# Shaping a minibinder against a plasmid stabilization protein

The target is a plasmid stabilization protein from Verrucomicrobiaceae, or possibly one domain of it. Its binding site spans a strand near the N-terminus and the helical surface that follows.

Target sequence: MLPAVFHQEAIQELEEAVVWYAERSPRVAARFQEAIEAGVRSAQEHPERHAFLRQTGKRAVRLDRYPYLIVYEQHPGHIWINAIAHEKRHPDYWLGREL

Starting binder, 94 residues: HRVLTPEERAEDAEIIRRVAEMDRLIVRGNLGLVSPGRRFDPQRVEDALADVEAQKERLRAEGREGSEAFERLEVVQAQLLRLRRNLEAAARAQ

Computed backbone of the complex, before any changes:
């Protein structure tokens, strides 16, 4: 299982999403965090199995019950988490994130 | 639910703010479990758990176990306990 390394802005996006859900319902926020953890684990265990996000050169794990993508790249010794992105936001804002 | 006094509203706002900071702490703690160079101080989880219990005890003394603030403390406490267990498990694996 590859270690995961997060871009600083992906960390900020995750924190913002968790707080947003918690303001509406603390139980939903807890489940959202669990879904993120499971999605990150899936990318760590099977980095090649998730589809490429079209025209980006990056892969994404789609969360089943939340409108969020875990956007990542596989590197030789780790996965690089570029974004925790709301699926309706245009990818332009995170395409420039590099190692 | 009855109308809250101004003092109770201020107390609840403070609890909600503290819980939001604990939500952020939990995100950072979970990142420490998956990122090999990222350090996370597990004492921060113990401090948060102590704070949660103190706030829950205060609300119980006020008869407010049914309040939204109390529910938020219960949920974040469960998450902090889960994070502590995961941190302890990771430490034993090393």

The binder meets this site with helix 1, the loop after it, and helix 3. All structures and outcomes here are computed predictions, not laboratory measurements. Each candidate carries one or more replacements in the binder and is compared with the baseline, the best design so far.

## Helix 1, its loop and helix 3

What does p.Val27Thr/p.Val34Leu do? The candidate ranks lower. On helix 1, Thr27 keeps the target's Leu14 and Glu15 but loses Val18. Leu34 reaches the target's Glu37, Val40 and Gln44, while giving up the backbone hydrogen bond to Ala4 in the strand. Either loss could be responsible.

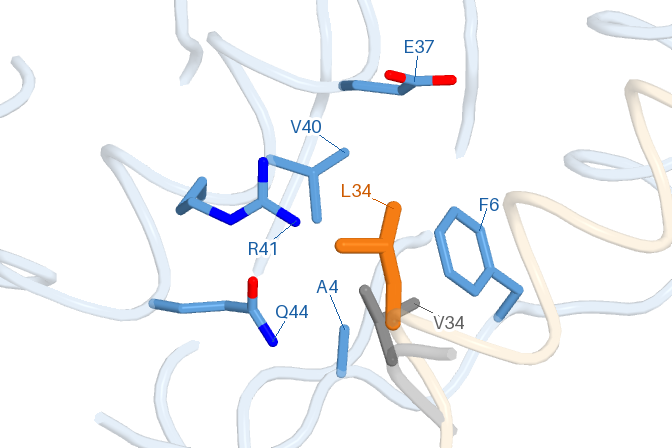
Replacement p.Val34Leu near target Ala4, Glu37, Val40 and Gln44, with the old side chain gray, the new one orange and target residues blue. Throughout, dashed lines are the polar contacts of just the one model drawn; a bond that most other predictions lack is treated as absent in the text.

How does p.Ile26Leu/p.Arg72Glu/p.Val75Asp fare? It ranks far lower, with no reliable placement on the target. In the baseline, Ile26 only grazes the target's Gln33. On helix 3, Arg72 hydrogen-bonds to the backbone of target Ala22 and Glu23, and Val75 rests against Pro26 and Arg27. Acidic groups may suit neither those backbone carbonyls nor the nonpolar proline ring.

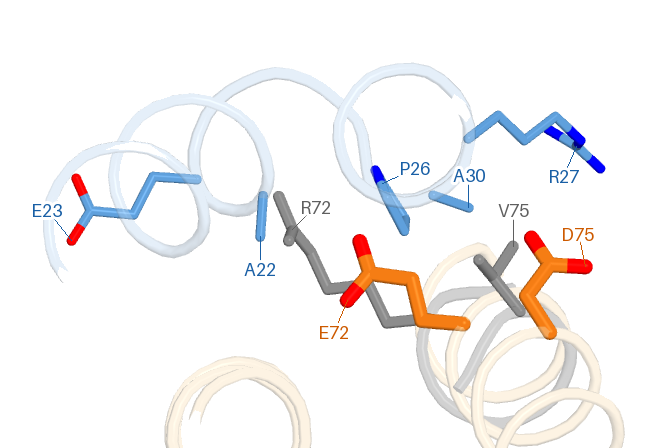
Replacements p.Arg72Glu/p.Val75Asp beside target Ala22, Glu23, Pro26 and Arg27.

What follows from p.Ser35Gly/p.Pro36Ile in the loop? The modelled interface deteriorates sharply. Gly35 loses serine's hydrogen bond to the backbone of target Ala4, and Ile36 touches Ala4 where proline met Pro3. The binder's Val34 also loses its hold on Ala4 and Gln44. Adding glycine and removing proline may leave the loop too flexible to lie along the strand.

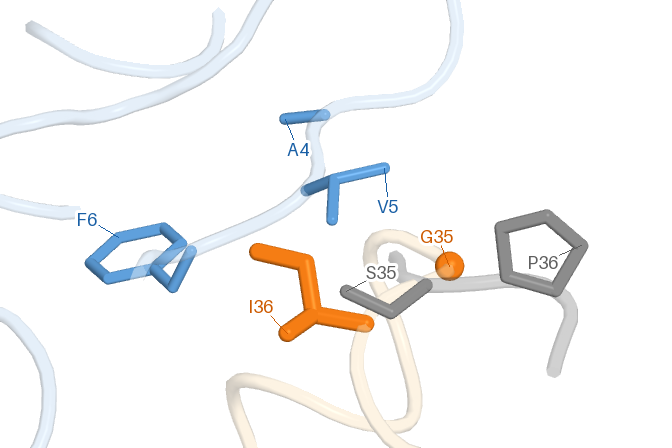
Replacements p.Ser35Gly/p.Pro36Ile near target Ala4, Val5 and Phe6, with the old binder laid onto the new pose.

And p.Val34Tyr, at the end of helix 1? The modelled interface improves, making this the baseline. Tyr34 keeps the backbone hydrogen bond to target Ala4, gains a backbone-mediated one with Gln44, and lies against Phe6, Glu37 and Val40. The ring probably covers more surface between strand and helix, offsetting the loss of the bond from binder Ser35 to Ala4.

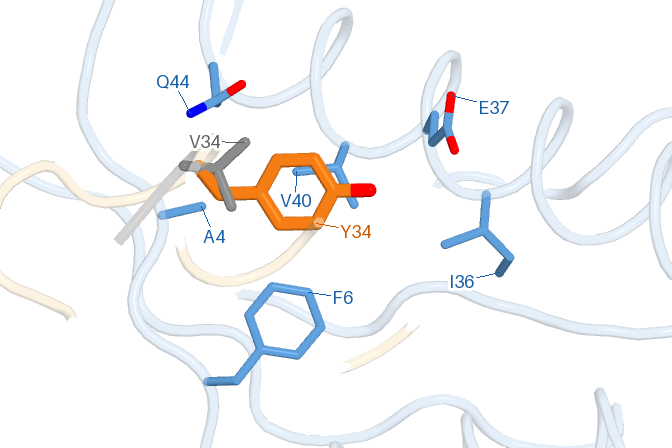
Replacement p.Val34Tyr among target Ala4, Phe6, Glu37, Val40 and Gln44.

Where does p.Asp23Gly/p.Ile26Tyr/p.Val75Ala land? It ranks far lower, and no dependable binding arrangement emerges. The binder's Asp23 and Val75 shrink where they touched the target's Val18, Pro26 and Arg27, while marginal Ile26 grows bulkier. Glycine may also weaken helix 1, but the three effects cannot be separated.

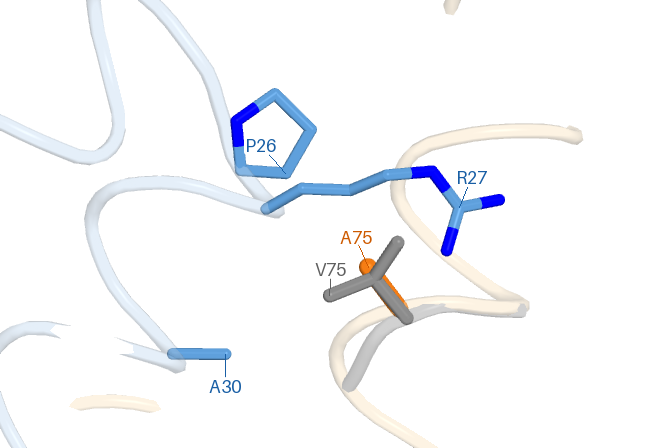
Replacement p.Val75Ala near target Pro26, Arg27 and Ala30, with the variant laid onto the earlier design's pose.

What about p.Arg38Ile in the loop? The modelled interface deteriorates greatly. Ile38 sits against the target's Ile11, which arginine only brushed. Elsewhere contacts shuffle: binder Leu31 gains target Leu14, but Asp23 leaves target Val18 and Tyr34 loses its bond to target Gln44. These shifts do not readily explain so large a drop.

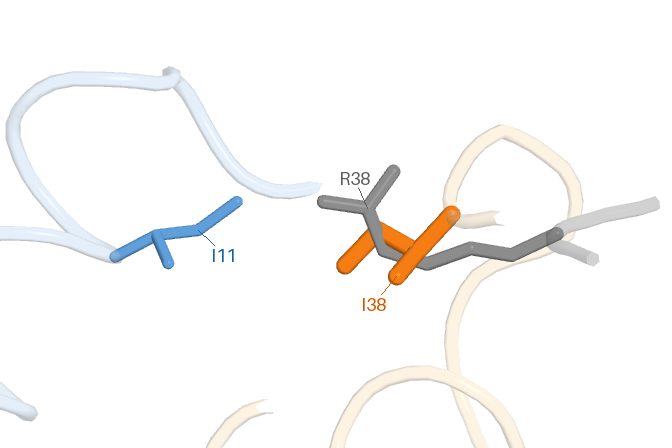
Replacement p.Arg38Ile beside target Ile11.

What comes of p.Val75Phe on helix 3? This candidate ranks lower. The ring retains the target's Pro26 and Arg27 and adds Ala30. However, binder Tyr34 loses its backbone bond to target Ala4 and binder Asp23 loses target Val18, though the Ser35 bond to the strand returns. In this setting, the larger side chain may shift how the binder sits.

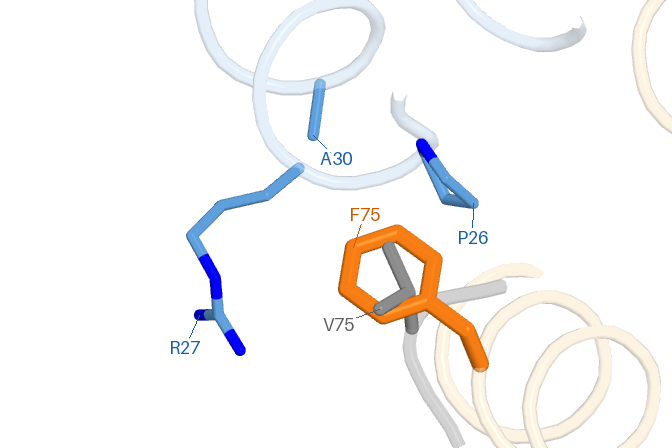
Replacement p.Val75Phe with target Pro26, Arg27 and Ala30.

## The target's helical surface and its edges

How does p.Asn30Leu/p.Arg72Leu compare? It ranks far lower, and the binder adopts a different pose. Asn30 hydrogen-bonded to the target's Glu37, and Arg72 to the backbone of Ala22 and Glu23. Now Leu30 meets target Glu15, and Leu72 meets Trp80 and Leu99, outside the site. Leucine side chains cannot form those bonds, which may have helped orient the binder.

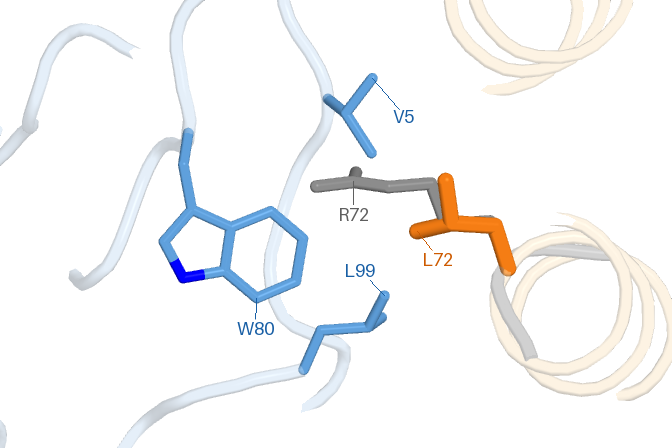
Replacement p.Arg72Leu near target Val5, Trp80 and Leu99, with the old binder laid onto the new pose.

What happens with p.Asp23Trp/p.Asn30Arg/p.Tyr34Ile? The candidate ranks higher and becomes the baseline. Where aspartate touched only the target's Val18, Trp23 also covers Ala22, Pro26, Ala29 and Ala30, a nonpolar patch suited to a broad ring. Arg30 lies along target Gln33 and forms a salt bridge with Glu37, which binder Arg82 releases. Ile34 keeps only target Phe6. The gains at binder positions 23 and 30 plausibly outweigh that loss, though no replacement is isolated.

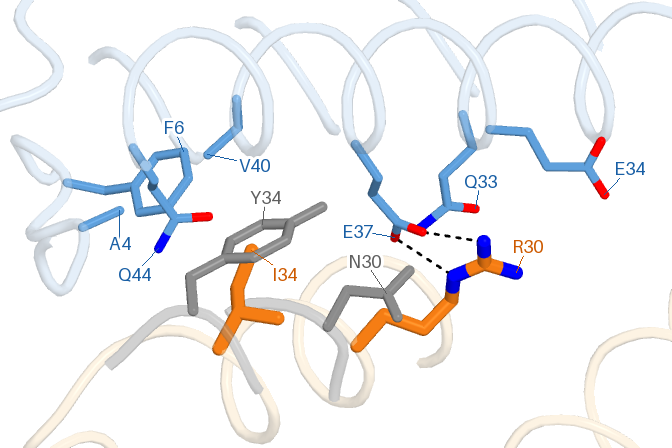
Replacements p.Asn30Arg/p.Tyr34Ile near target Ala4, Phe6, Gln33 and Glu37.

What is the effect of p.Trp23Ile/p.Val27Thr/p.Glu71Met? The modelled interface deteriorates markedly. Ile23 reaches only the target's Val18, and Thr27 trades Val18 for Gln33. Binder position 71 stays peripheral, skimming target Pro26 instead of Arg27. Uncovering the patch beneath tryptophan is a likely cost, perhaps compounded by threonine's polar hydroxyl near nonpolar side chains.

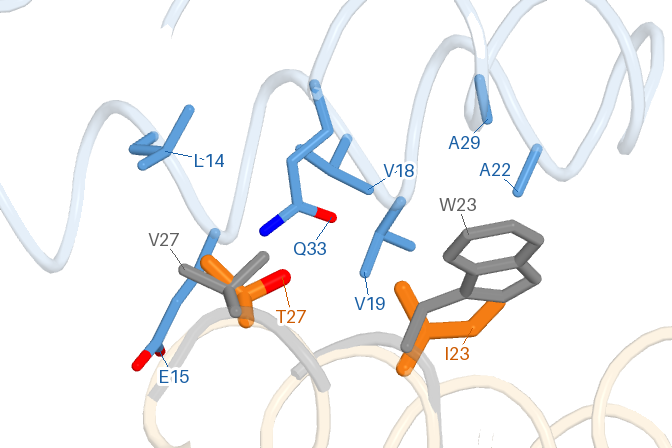
Replacements p.Trp23Ile/p.Val27Thr facing target Leu14, Val18, Ala22, Ala29 and Gln33.

How does p.Ile16Gln/p.Val75Phe turn out? The modelled interface improves, and both replacements carry forward. Binder position 16, on helix 1, has no consistent target contact before or after. Phe75 again adds target Ala30, which binder Gln79 relinquishes, and Arg30 gains a hydrogen bond to target Gln33. Phenylalanine ranked lower on the earlier baseline, so the difference may lie in its new surroundings, including Trp23, or in Gln16.

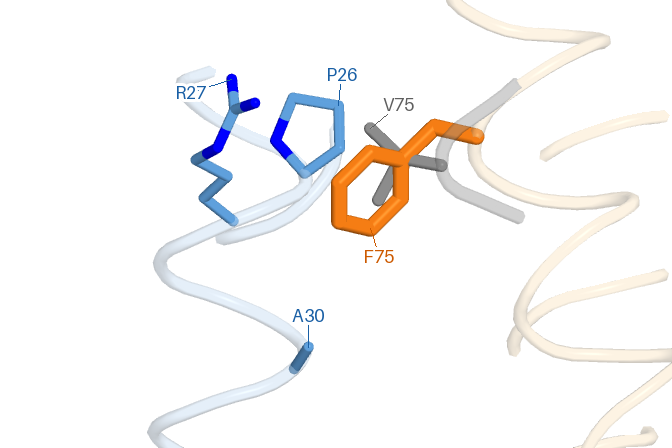
Replacement p.Val75Phe beside target Pro26, Arg27 and Ala30.

## The acidic patches and the strand

What does p.Arg24Tyr/p.Arg30Met bring? It ranks lower. On helix 1, Tyr24 still touches the target's Glu15 and Val19 but cannot keep the salt bridge to Glu15. Met30 reaches target Leu14 while losing the bridge to Glu37 and the hydrogen bond to Gln33. Nonpolar contact seems a poor substitute for charge pairing here.

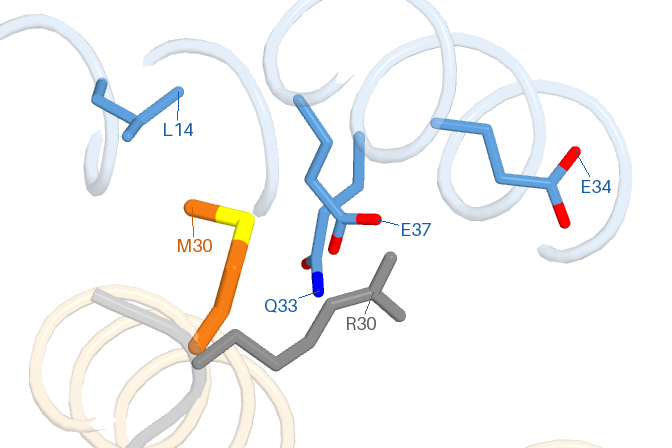
Replacement p.Arg30Met among target Leu14, Gln33, Glu34 and Glu37.

And p.Arg82Trp on helix 3? The ranking is essentially unchanged, so the baseline stays. Arginine formed a salt bridge with the target's Glu34, whereas tryptophan finds no lasting partner. That bridge appears dispensable, perhaps because an exposed ion pair competes with water.

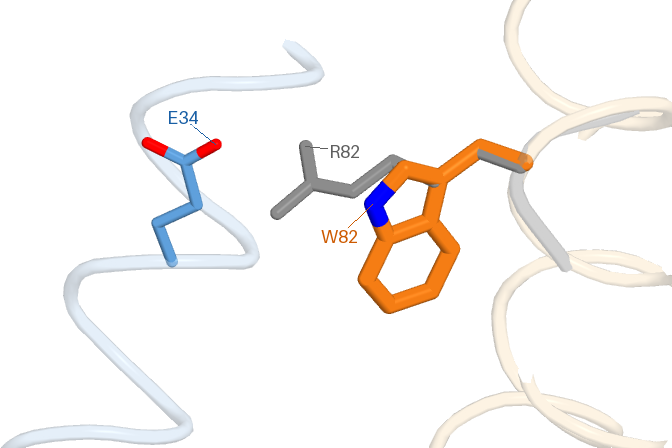
Replacement p.Arg82Trp near target Glu34.

Where does p.Arg30Met/p.Phe75Ile stand? The modelled interface deteriorates. Met30 merely touches the target's Glu37, without the salt bridge or the bond to Gln33, and Ile75 falls short of Ala30. Binder Arg82 and Gln79 pick up target Glu37 and Ala30 respectively, apparently without making up the difference.

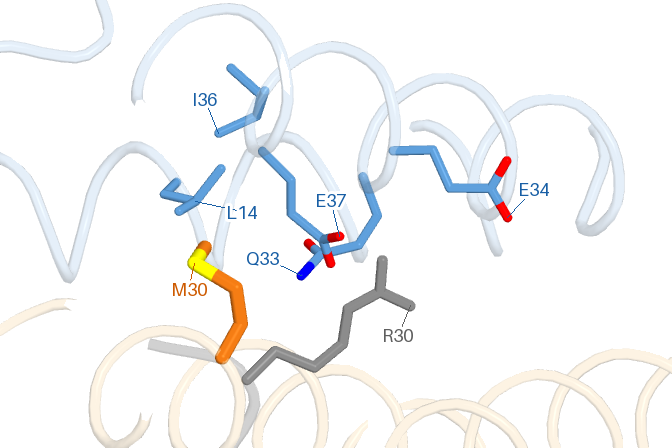
Replacement p.Arg30Met near target Gln33, Glu34 and Glu37.

What does p.Ser35Leu do in the loop? It ranks about level, and serine is retained. Leu35 gives up the hydrogen bond to the backbone of target Ala4 but nestles against Ala4 and Phe6. Binder Ile34 shifts from target Phe6 to Glu37. Nonpolar contact may compensate for the missing bond.

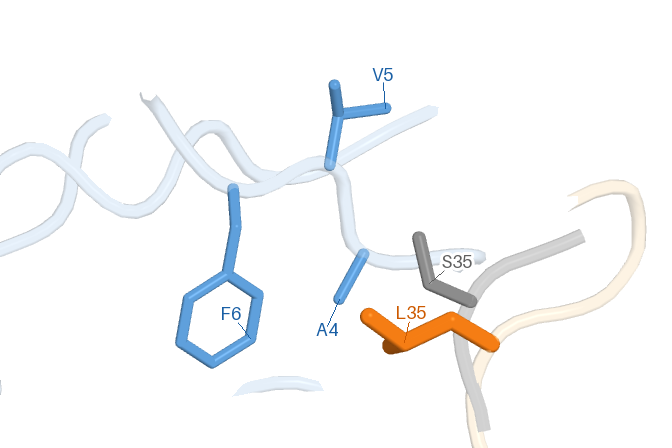
Replacement p.Ser35Leu along target Ala4, Val5 and Phe6.

How does p.Arg28Lys/p.Arg30Leu/p.Arg38Ser perform? This candidate ranks lower. Lys28 preserves the salt bridge with the target's Glu15. Leu30 stays against target Gln33 and Glu37 but bonds to neither, and Ser38 loses arginine's faint contacts with Phe6, Gln8 and Ile11. Binder position 30 is again a suspect, although 38 has also proved sensitive.

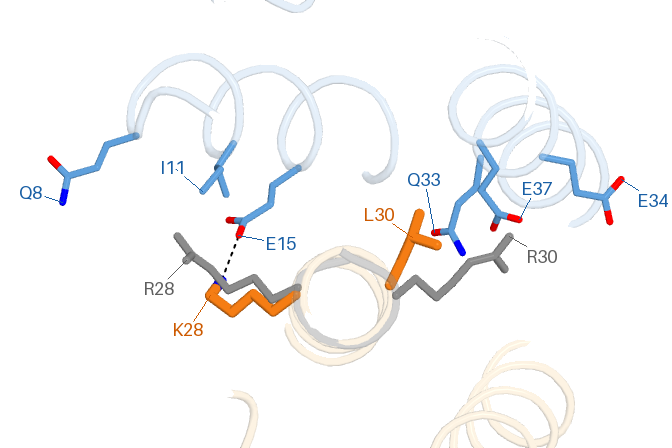
Replacements p.Arg28Lys/p.Arg30Leu near target Glu15, Gln33 and Glu37.

What results from p.Ala20Arg/p.Arg30Val/p.Phe75Leu? The modelled interface deteriorates. On helix 1, Arg20 keeps the target's Val19 and adds a salt bridge to Glu23. Val30, however, loses its polar links to target Gln33 and Glu37, and Leu75 no longer reaches Ala30. The new bridge seems insufficient to offset these losses.

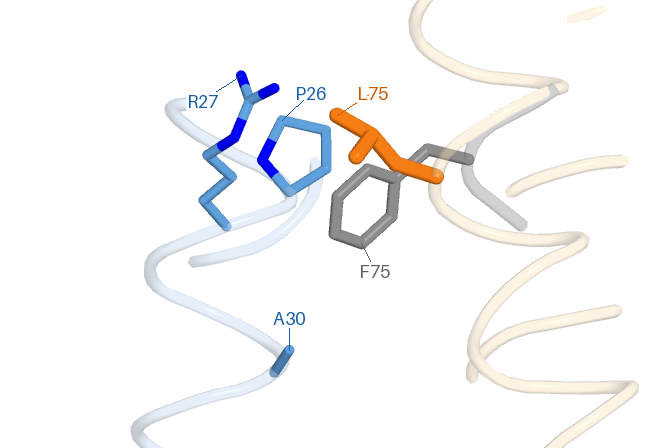
Replacement p.Phe75Leu with target Pro26, Arg27 and Ala30.

## The whole interface

The best design carries p.Ile16Gln/p.Asp23Trp/p.Asn30Arg/p.Val34Ile/p.Val75Phe. It ranks far above the start, and its interface is predicted with confidence.

Final sequence: HRVLTPEERAEDAEIQRRVAEMWRLIVRGRLGLISPGRRFDPQRVEDALADVEAQKERLRAEGREGSEAFERLEFVQAQLLRLRRNLEAAARAQ

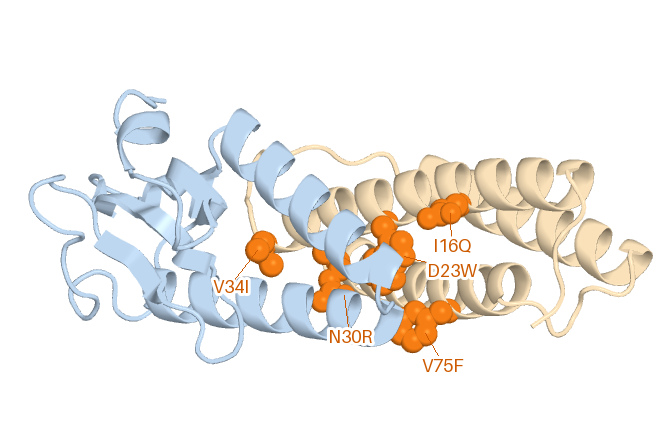
The final complex, with the target pale blue, the binder pale orange and side chains that differ from the start as orange spheres.

The predictions favor a nonpolar center on helix 1: a broad aromatic at binder position 23 over the target patch from Val18 to Ala30, with Val27 and Leu31 against the target's Val18, Leu14, Ile11 and Phe6. Binder position 34 accommodates tyrosine or isoleucine beside target Phe6. On helix 3, Phe75 covers target Pro26, Arg27 and Ala30, though its value depends on the rest of the design.

Around this center, they favor positive side chains: binder positions 24 and 28 facing target Glu15, Arg30 facing Gln33 and Glu37, and Arg72 at the backbone of Glu23. Every candidate with a nonpolar residue at binder position 30 ranks lower, although each has other replacements too. Binder position 82 tolerates tryptophan, and 35 tolerates leucine.

The predictions argue against isoleucine at binder position 38. Less certainly, because these changes come in combinations, they disfavor shrinking 23, placing threonine at 27, putting acids at 72 and 75, and loosening the Ser35–Pro36 loop beside the target's strand.